# A nanobody against the zinc uptake regulation protein

The target is the zinc uptake regulation protein from Gammaproteobacteria, possibly just one domain of it: MAKQDQEKILSQAKKICQARNVRLTPQREEVLRLIAAQPCSISAYDLLDLLRISEPQAKPPTIYRGLEFLLEQGFIHKIESTNSYVICHHFEDPKHTSVMLICDSCGSVRRK

The starting binder is a 112-residue nanobody: EVQLVESGGGLVQAGGSLRLSCVASGIISDLSMMAWYRQPPGNERDWVATIHKGSTEYADSVKGRFTVSRDNAKNTLYLQMNSLEPEDTATYYCWDEGGMIWGQGTLVTVSS

Modelled complex:
């Protein structure tokens, strides 16, 4: 994913969080950034390994609290078949599906 | 569709040991991170231990005393709790990241 697209995703997430009166903390933002930087999907444990490059003391709750928040806000989707996570490119439509989700062999759709 | 059932809780004296079990009723992916949490009376649910593909991590308060393990043949997650202290009194919950689901909990009471 191009860095320009990653920055647009983060900026949009910040605006949505502000409008919803929820806090996109620096840690939540970093988890979203790491997911947005992936070419496809990424597992929770691979995300933890990436986060530990800059936060060596990060523990598993750090990642899955971040994932729960991002899922709740609709910023990411979970791919059930591979137990992995991918960016939602259309934050306003909880039922949308993208080509990126299909490329990871996932048949599941996340809904609110 | 996975359901989780914890068991093995009970009353134990300080210094004692208990082994908790969490039986899954469905297929649990090896890619799934599983965890134990606990909720002391009147408090929030706290992370205790995590296991993913044999890799384990523990909260500082239980490290060296508790051991999480997994028996894939029985679809069962275990928590071996040694050197129990009154502060370990809580309802213990099993959590499966793959299904984002909790068990019903099992009560552990540690008396002085």

Residues are numbered sequentially along each chain, without an antibody numbering scheme. All structures and binding outcomes here are computed, and none is measured.

On the target, the site joins a helical face, including Tyr45, Arg52, Pro60 and Tyr64, to strands carrying Lys78, Asn83 and Tyr85. The binder meets it with all three complementarity-determining regions (CDRs) and part of its framework. Each mutant is compared with the parent sequence, the best design so far. Mutations are always in the binder.

## CDR1 and the residues near target Tyr64

The first mutant carries Ser32Asn and Ala35Ile in CDR1, where the old side chains only graze target Asn83 and Tyr64, respectively. Following these mutations, predicted binding is reduced. No reliable complex emerges, so crowding by the larger side chains is only a guess.

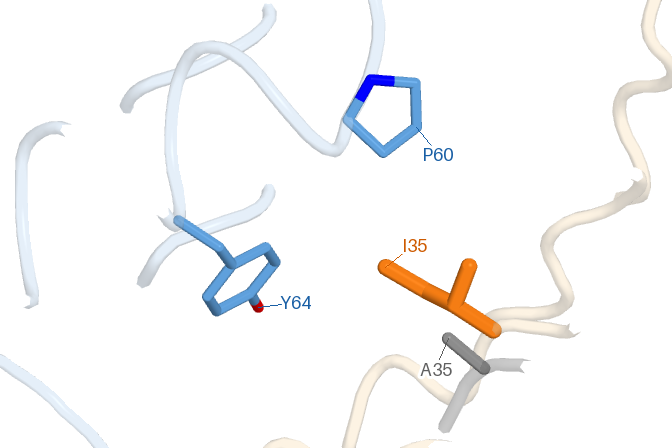
Ala35Ile near target Pro60 and Tyr64, with the old side chain gray, the new one orange and target residues blue. These views use one predicted model apiece and draw its polar contacts as dashes; the text goes by what most predictions agree on, which may be fewer bonds.

Next come Leu31Tyr and CDR3's Trp95Met. The leucine rests on target Thr82 and makes a backbone hydrogen bond to Asn83, while the tryptophan lies against target Tyr64. Under this mutant, interaction is predicted to be disfavoured. The pose is uncertain, but methionine may replace a broad ring poorly.

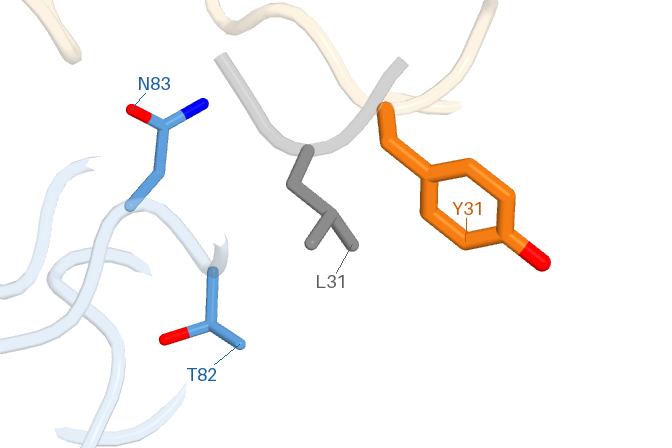
Leu31Tyr beside target Thr82 and Asn83.

Ser32Tyr is paired with Glu97Gln in CDR3. The serine brushes target Asn83; the glutamate hydrogen-bonds to target Asn83 and Tyr85, and has a backbone bond to Lys78. The pair is likely a setback for binding. No dependable pose results, though an amide might satisfy those partners less well than a carboxylate.

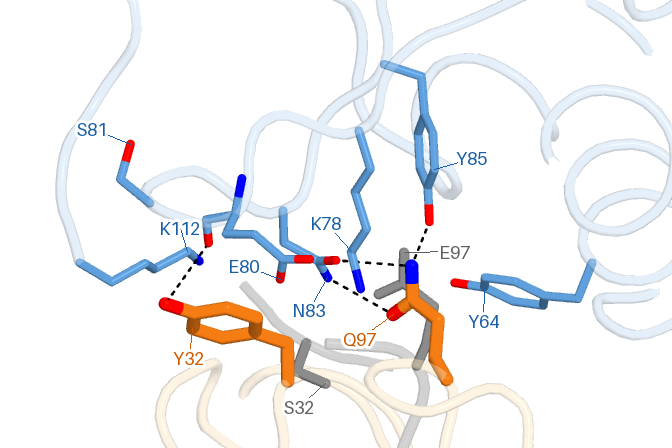
Glu97Gln and Ser32Tyr near target Lys78, Asn83 and Tyr85.

Ala35Leu, Thr50Val, Glu97Met and Gly98Asp arrive together. The binder's Ala35 skims target Tyr64, its Thr50 sits on target Pro60, its Glu97 holds the bonds just described, and its Gly98 has a backbone bond to target Lys78. Introducing them is expected to lower binding. The complex is unresolved; losing the glutamate's polar tip is one possible cause.

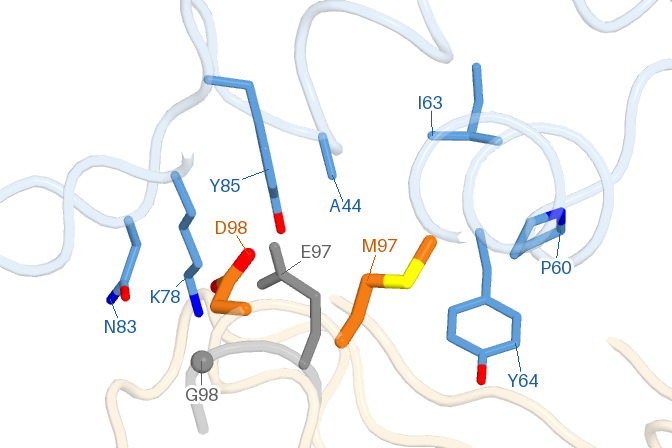
Glu97Met and Gly98Asp with target Lys78, Asn83 and Tyr85.

Met33Thr and Trp95Tyr replace two residues that lean on target Tyr64, the methionine also reaching target Tyr45. Here the mutations lower predicted binding. There is no trustworthy pose, but both side chains shrink and may cover less of the tyrosines.

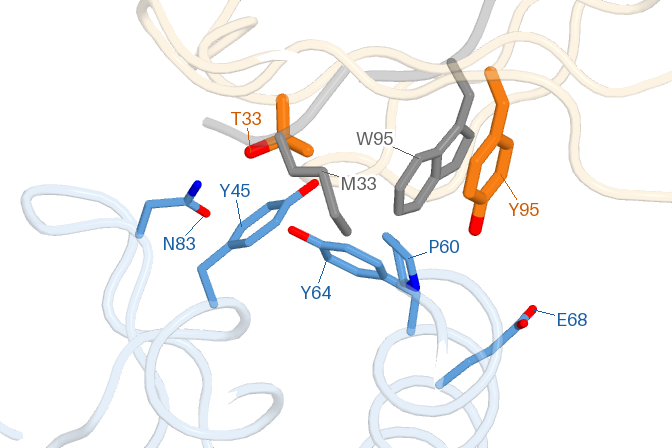
Met33Thr and Trp95Tyr around target Tyr45 and Tyr64.

Another mutant combines Ser32Ala, Glu57Ile, Trp95Phe and Gly98Glu. The binder's Glu57 forms a salt bridge with target Arg52 and touches Pro60; the other three meet target Asn83, Tyr64 and Lys78 as before. Following these changes, modelled binding is reduced. Its placement is uncertain, although isoleucine cannot keep a salt bridge.

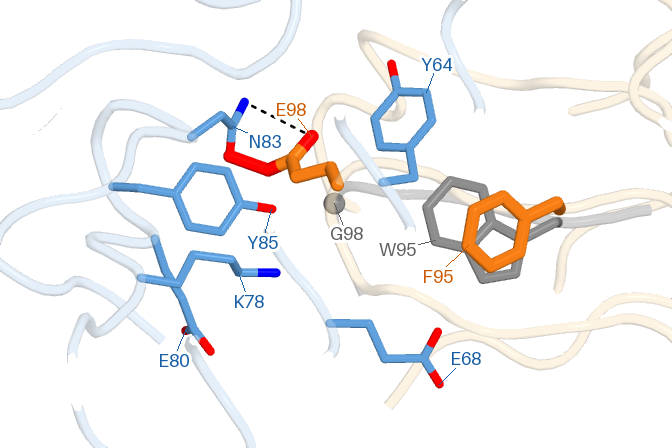
Gly98Glu and Trp95Phe near target Tyr64, Glu68 and Lys78.

Ser32Ala and Trp95Tyr now appear as a pair, at the light contact with target Asn83 and the ring contact with target Tyr64. Under this mutant, interaction is expected to be disfavoured, again without a reliable pose. Every mutant that replaces the binder's Trp95 falls behind, suggesting that its large ring matters.

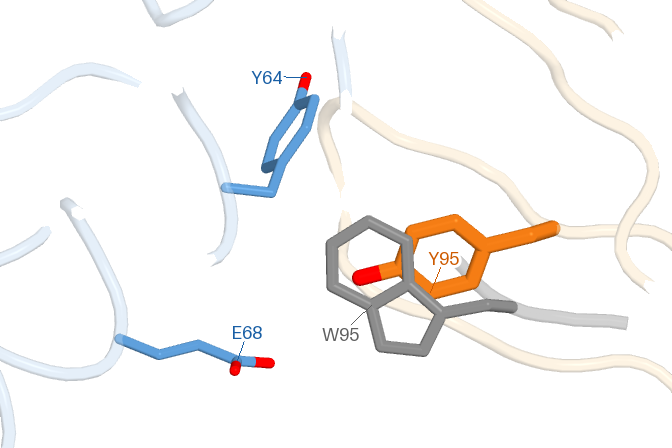
Trp95Tyr beside target Tyr64 and Glu68.

## The loops around target Tyr45 and Lys78

Leu31Ile, Met33Tyr, Ser55Phe and Gly99Asn span all three CDRs. The leucine meets target Thr82 and Asn83, and the methionine target Tyr45 and Tyr64; the serine and glycine just brush target Tyr45 and Lys78, respectively. The set is likely a setback for binding. With no convincing complex, the cause cannot be located.

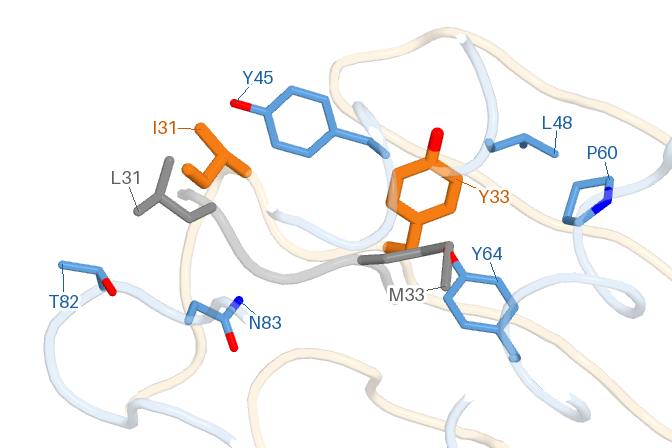
Met33Tyr and Leu31Ile near target Tyr45, Tyr64, Thr82 and Asn83.

Gly98Gln and Met100Phe both lie in CDR3. The glycine has its backbone bond to target Lys78, and the methionine loosely contacts target Glu68, Leu71, Lys78 and Tyr85. Introducing them is predicted to raise binding, and this mutant becomes the parent sequence. The glutamine keeps the backbone bond, while the phenylalanine settles against target Tyr64, Glu68, Leu71 and Tyr85. A rigid ring plausibly fills this patch better than a flexible chain. The binder's Ser55 also gains a hydrogen bond to target Tyr45.

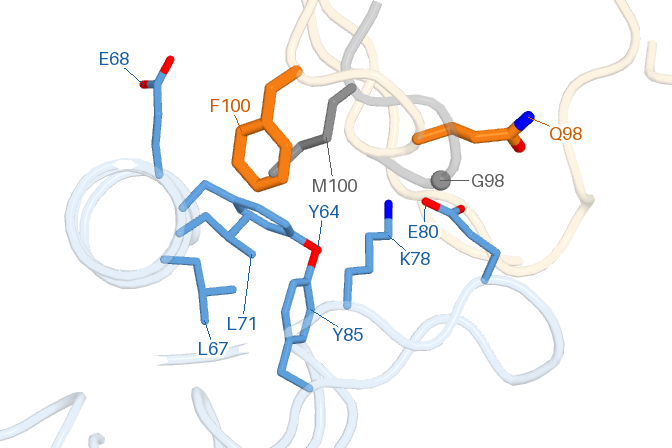
Met100Phe and Gly98Gln among target Tyr64, Glu68, Leu71, Lys78 and Tyr85.

Ser32Ala returns with Met33Phe, changing the serine that grazes target Asn83 and the methionine on target Tyr45 and Tyr64. Here the pair raises predicted binding, and both are kept. The alanine remains peripheral, while the phenylalanine touches both tyrosines and adds target Ala44. In the binder, Thr50 gains a hydrogen bond to target Tyr64, although Ser55 loses its bond and Glu97 its packing on that same Tyr64. A nonpolar ring may suit this spot; the earlier tyrosine had a hydroxyl and different companions.

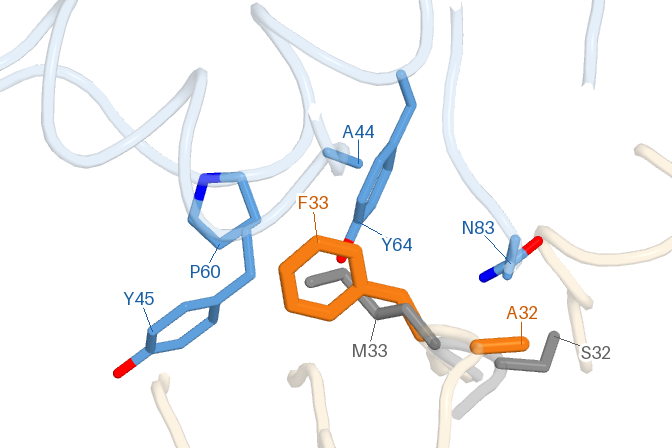
Met33Phe and Ser32Ala with target Ala44, Tyr45, Tyr64 and Asn83.

His52Tyr and Gly54Thr alter CDR2, where the histidine rests on target Tyr45 and the glycine makes no lasting contact. Following these mutations, predicted binding is enhanced, and both enter the parent sequence. The new tyrosine still lies on target Tyr45 and the threonine has no steady partner, so the contacts do not explain the gain.

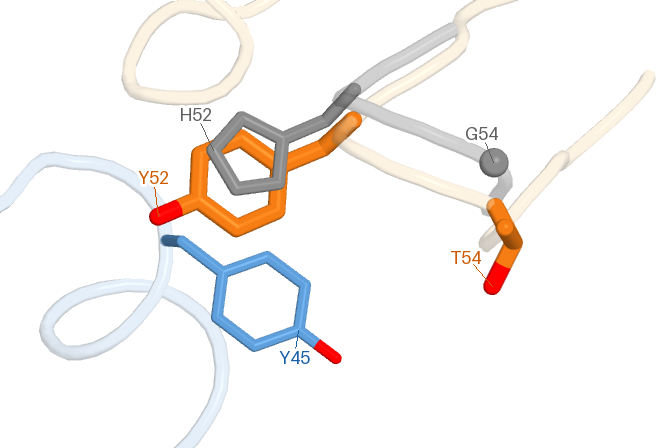
His52Tyr and Gly54Thr beside target Tyr45.

Ser55Asp comes with Phe100Gln. The serine skims target Tyr45, and the phenylalanine now nestles against target Leu67, Glu68, Leu71 and Tyr85. Under this mutant, interaction is predicted to be strongly disfavoured. No credible pose remains, but a polar amide probably suits the two leucines poorly.

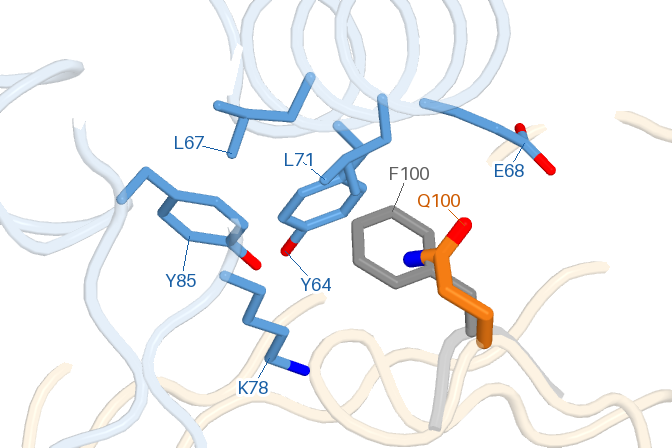
Phe100Gln, overlaid on the parent's pose, near target Leu67, Glu68, Leu71 and Tyr85.

## The helical face and the neighbouring strands

Ala35Trp and Thr50Tyr replace an alanine that grazes target Tyr64 and a threonine that hydrogen-bonds to it while resting on target Pro60. This is likely a major setback for binding. The complex cannot be placed with confidence; two large rings may overfill the space.

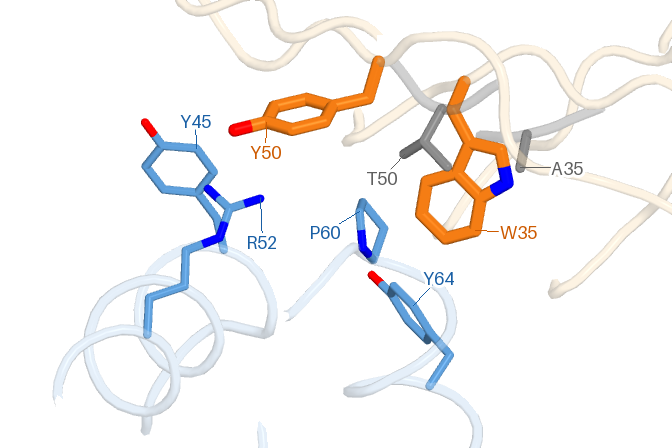
Thr50Tyr and Ala35Trp near target Pro60 and Tyr64.

The next mutant carries Leu31Asn, Lys53Arg, Ser55Asn and Gly99Tyr. The leucine has a backbone bond to target Asn83, the lysine has no steady partner, and the serine and glycine lightly touch target Tyr45 and Lys78, respectively. Introducing them is expected to raise binding, and all four are carried forward. The binder's Asn55 hydrogen-bonds to target Tyr45, perhaps thanks to its longer reach, while its Phe33 and Glu97 gain packing on target Pro60 and Tyr85, respectively. Its Asn31 loses the backbone bond, and its Arg53 and Tyr99 add no firm contact.

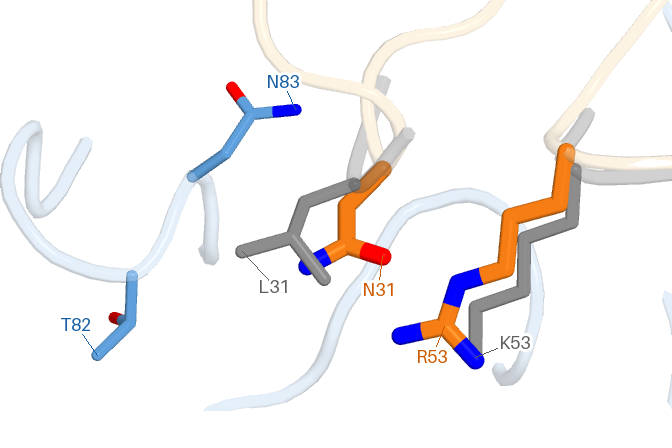
Leu31Asn and Lys53Arg, with target Thr82 and Asn83.

Asp30Glu, Tyr52Phe, Thr54Gly and Asn55Lys follow. The aspartate and threonine have no lasting contacts, while the tyrosine packs on target Tyr45 and the asparagine hydrogen-bonds to it. Here the mutations lower predicted binding. The phenylalanine and lysine preserve those interactions, and the binder's Asn31 and Phe100 even gain contacts, though its Phe33 leaves target Pro60. These shifts offer no clear explanation.

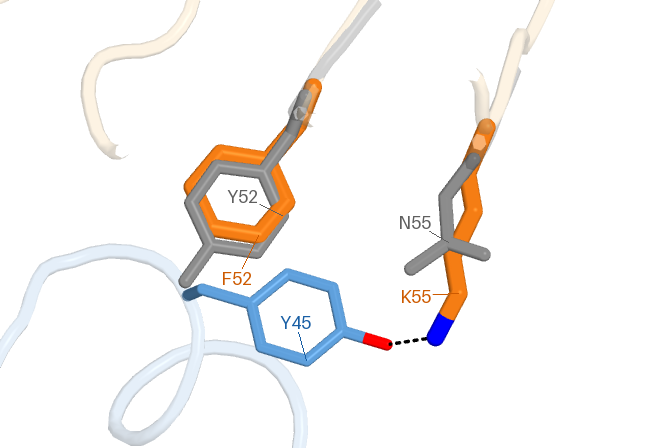
Tyr52Phe and Asn55Lys beside target Tyr45.

Glu97Ile and Gln98Trp change two residues with backbone bonds to target Lys78; the glutamate also bonds to target Asn83 and Tyr85 and packs on Ala44 and Tyr85. Following these mutations, modelled binding is sharply reduced. The tryptophan keeps its backbone bond, spreads over target Lys78, Ile79, Glu80, Asn83 and Tyr85, and hydrogen-bonds to Glu80. The isoleucine merely touches target Tyr64. The added surface apparently cannot repay the lost polar network.

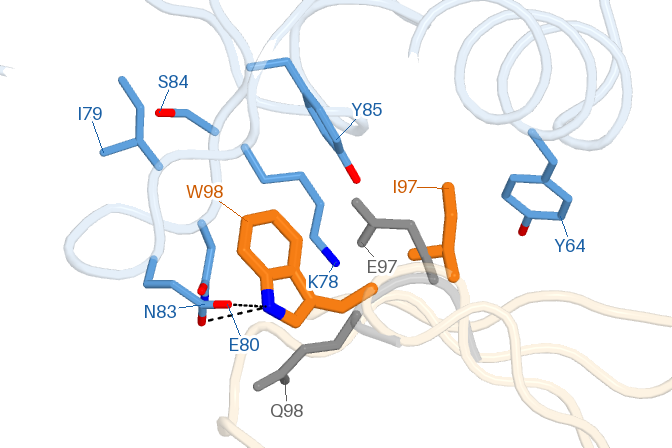
Gln98Trp and Glu97Ile among target Tyr64, Lys78, Glu80, Asn83 and Tyr85.

Tyr52Asp and Phe100Tyr replace the ring on target Tyr45 and the ring on target Leu67, Glu68 and Leu71. Under this mutant, interaction is predicted to be disfavoured. The aspartate still touches target Tyr45, and the new tyrosine bonds to target Tyr85 but leaves Leu67. The binder's Asn31 and Tyr37 gain hydrogen bonds too, so poorer nonpolar packing may outweigh the extra bonds.

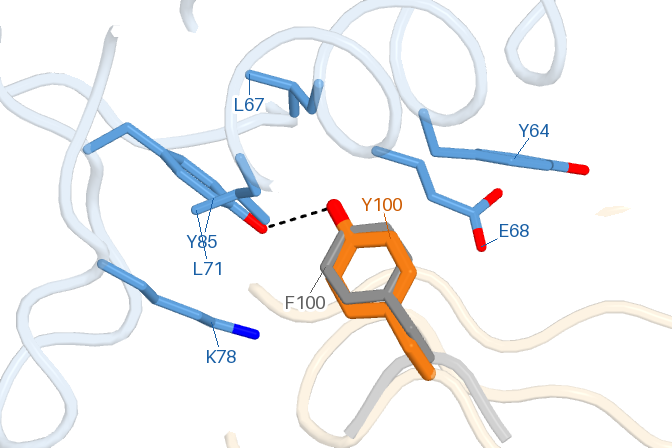
Phe100Tyr near target Leu67, Glu68, Leu71 and Tyr85.

Thr50Ile and Phe100Ile alter the threonine that packs on target Pro60 and Tyr64, bonding to the latter, and the ring on target Leu67, Glu68 and Leu71. The pair is likely a large setback for binding. The binder's Ile50 keeps the packing but loses the bond, its Ile100 only grazes target Leu71 and Lys78, and its Phe33 leaves target Pro60. Despite small gains elsewhere, hydrophobicity without the matching shape seems insufficient.

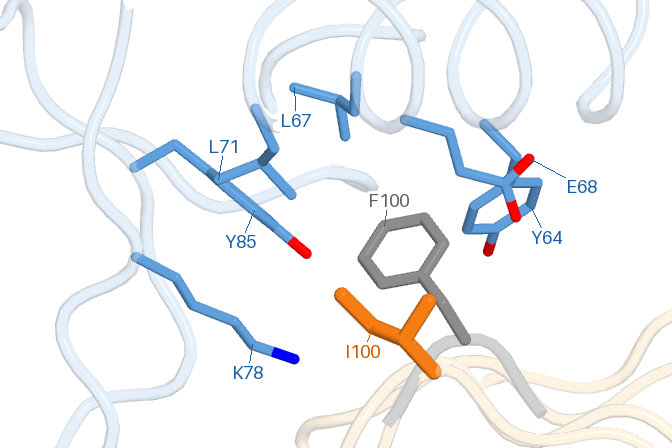
Phe100Ile near target Leu67, Leu71 and Lys78.

## The whole interface

The best design is the mutant that adds Leu31Asn, Lys53Arg, Ser55Asn and Gly99Tyr to the previously retained Gly98Gln, Met100Phe, Ser32Ala, Met33Phe, His52Tyr and Gly54Thr: EVQLVESGGGLVQAGGSLRLSCVASGIISDNAFMAWYRQPPGNERDWVATIYRTNTEYADSVKGRFTVSRDNAKNTLYLQMNSLEPEDTATYYCWDEQYFIWGQGTLVTVSS

Its predicted binding is far better than the starting binder's, though confidence in the interface is moderate. No mutation is tested alone, so individual roles remain inferences.

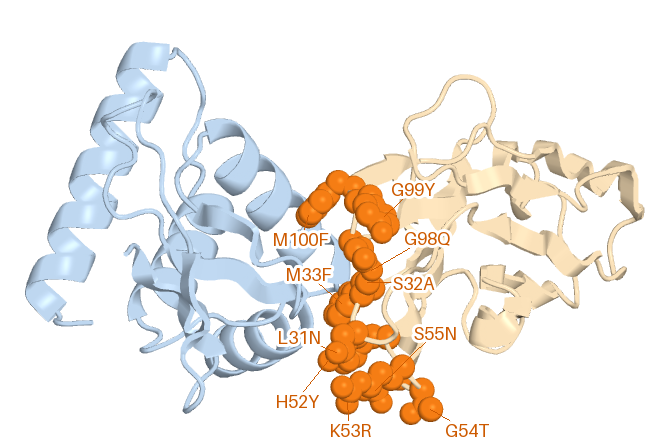
The final complex, with the target pale blue, the binder pale orange and side chains that differ from the start as orange spheres.

The predictions favour aromatic side chains on the target's helical face. From the binder, Phe33 covers target Ala44, Tyr45, Leu48, Pro60 and Tyr64; Phe100 fills the patch at target Leu67, Glu68 and Leu71; and Tyr52, Trp95 and framework Trp47 rest on target Tyr45, Tyr64 and Pro60, respectively.

They also favour well-placed polar partners: binder Thr50 for target Tyr64, binder Asn55 for target Tyr45, binder Glu57 for target Arg52, and binder Glu97 for target Asn83 and Tyr85, with backbone bonds from positions 97 and 98 to target Lys78.

In the binder, they argue against enlarging Ala35, shrinking Trp95, replacing Thr50 or Glu97, and trading Phe100 for a polar or branched side chain, even when new contacts appear in exchange.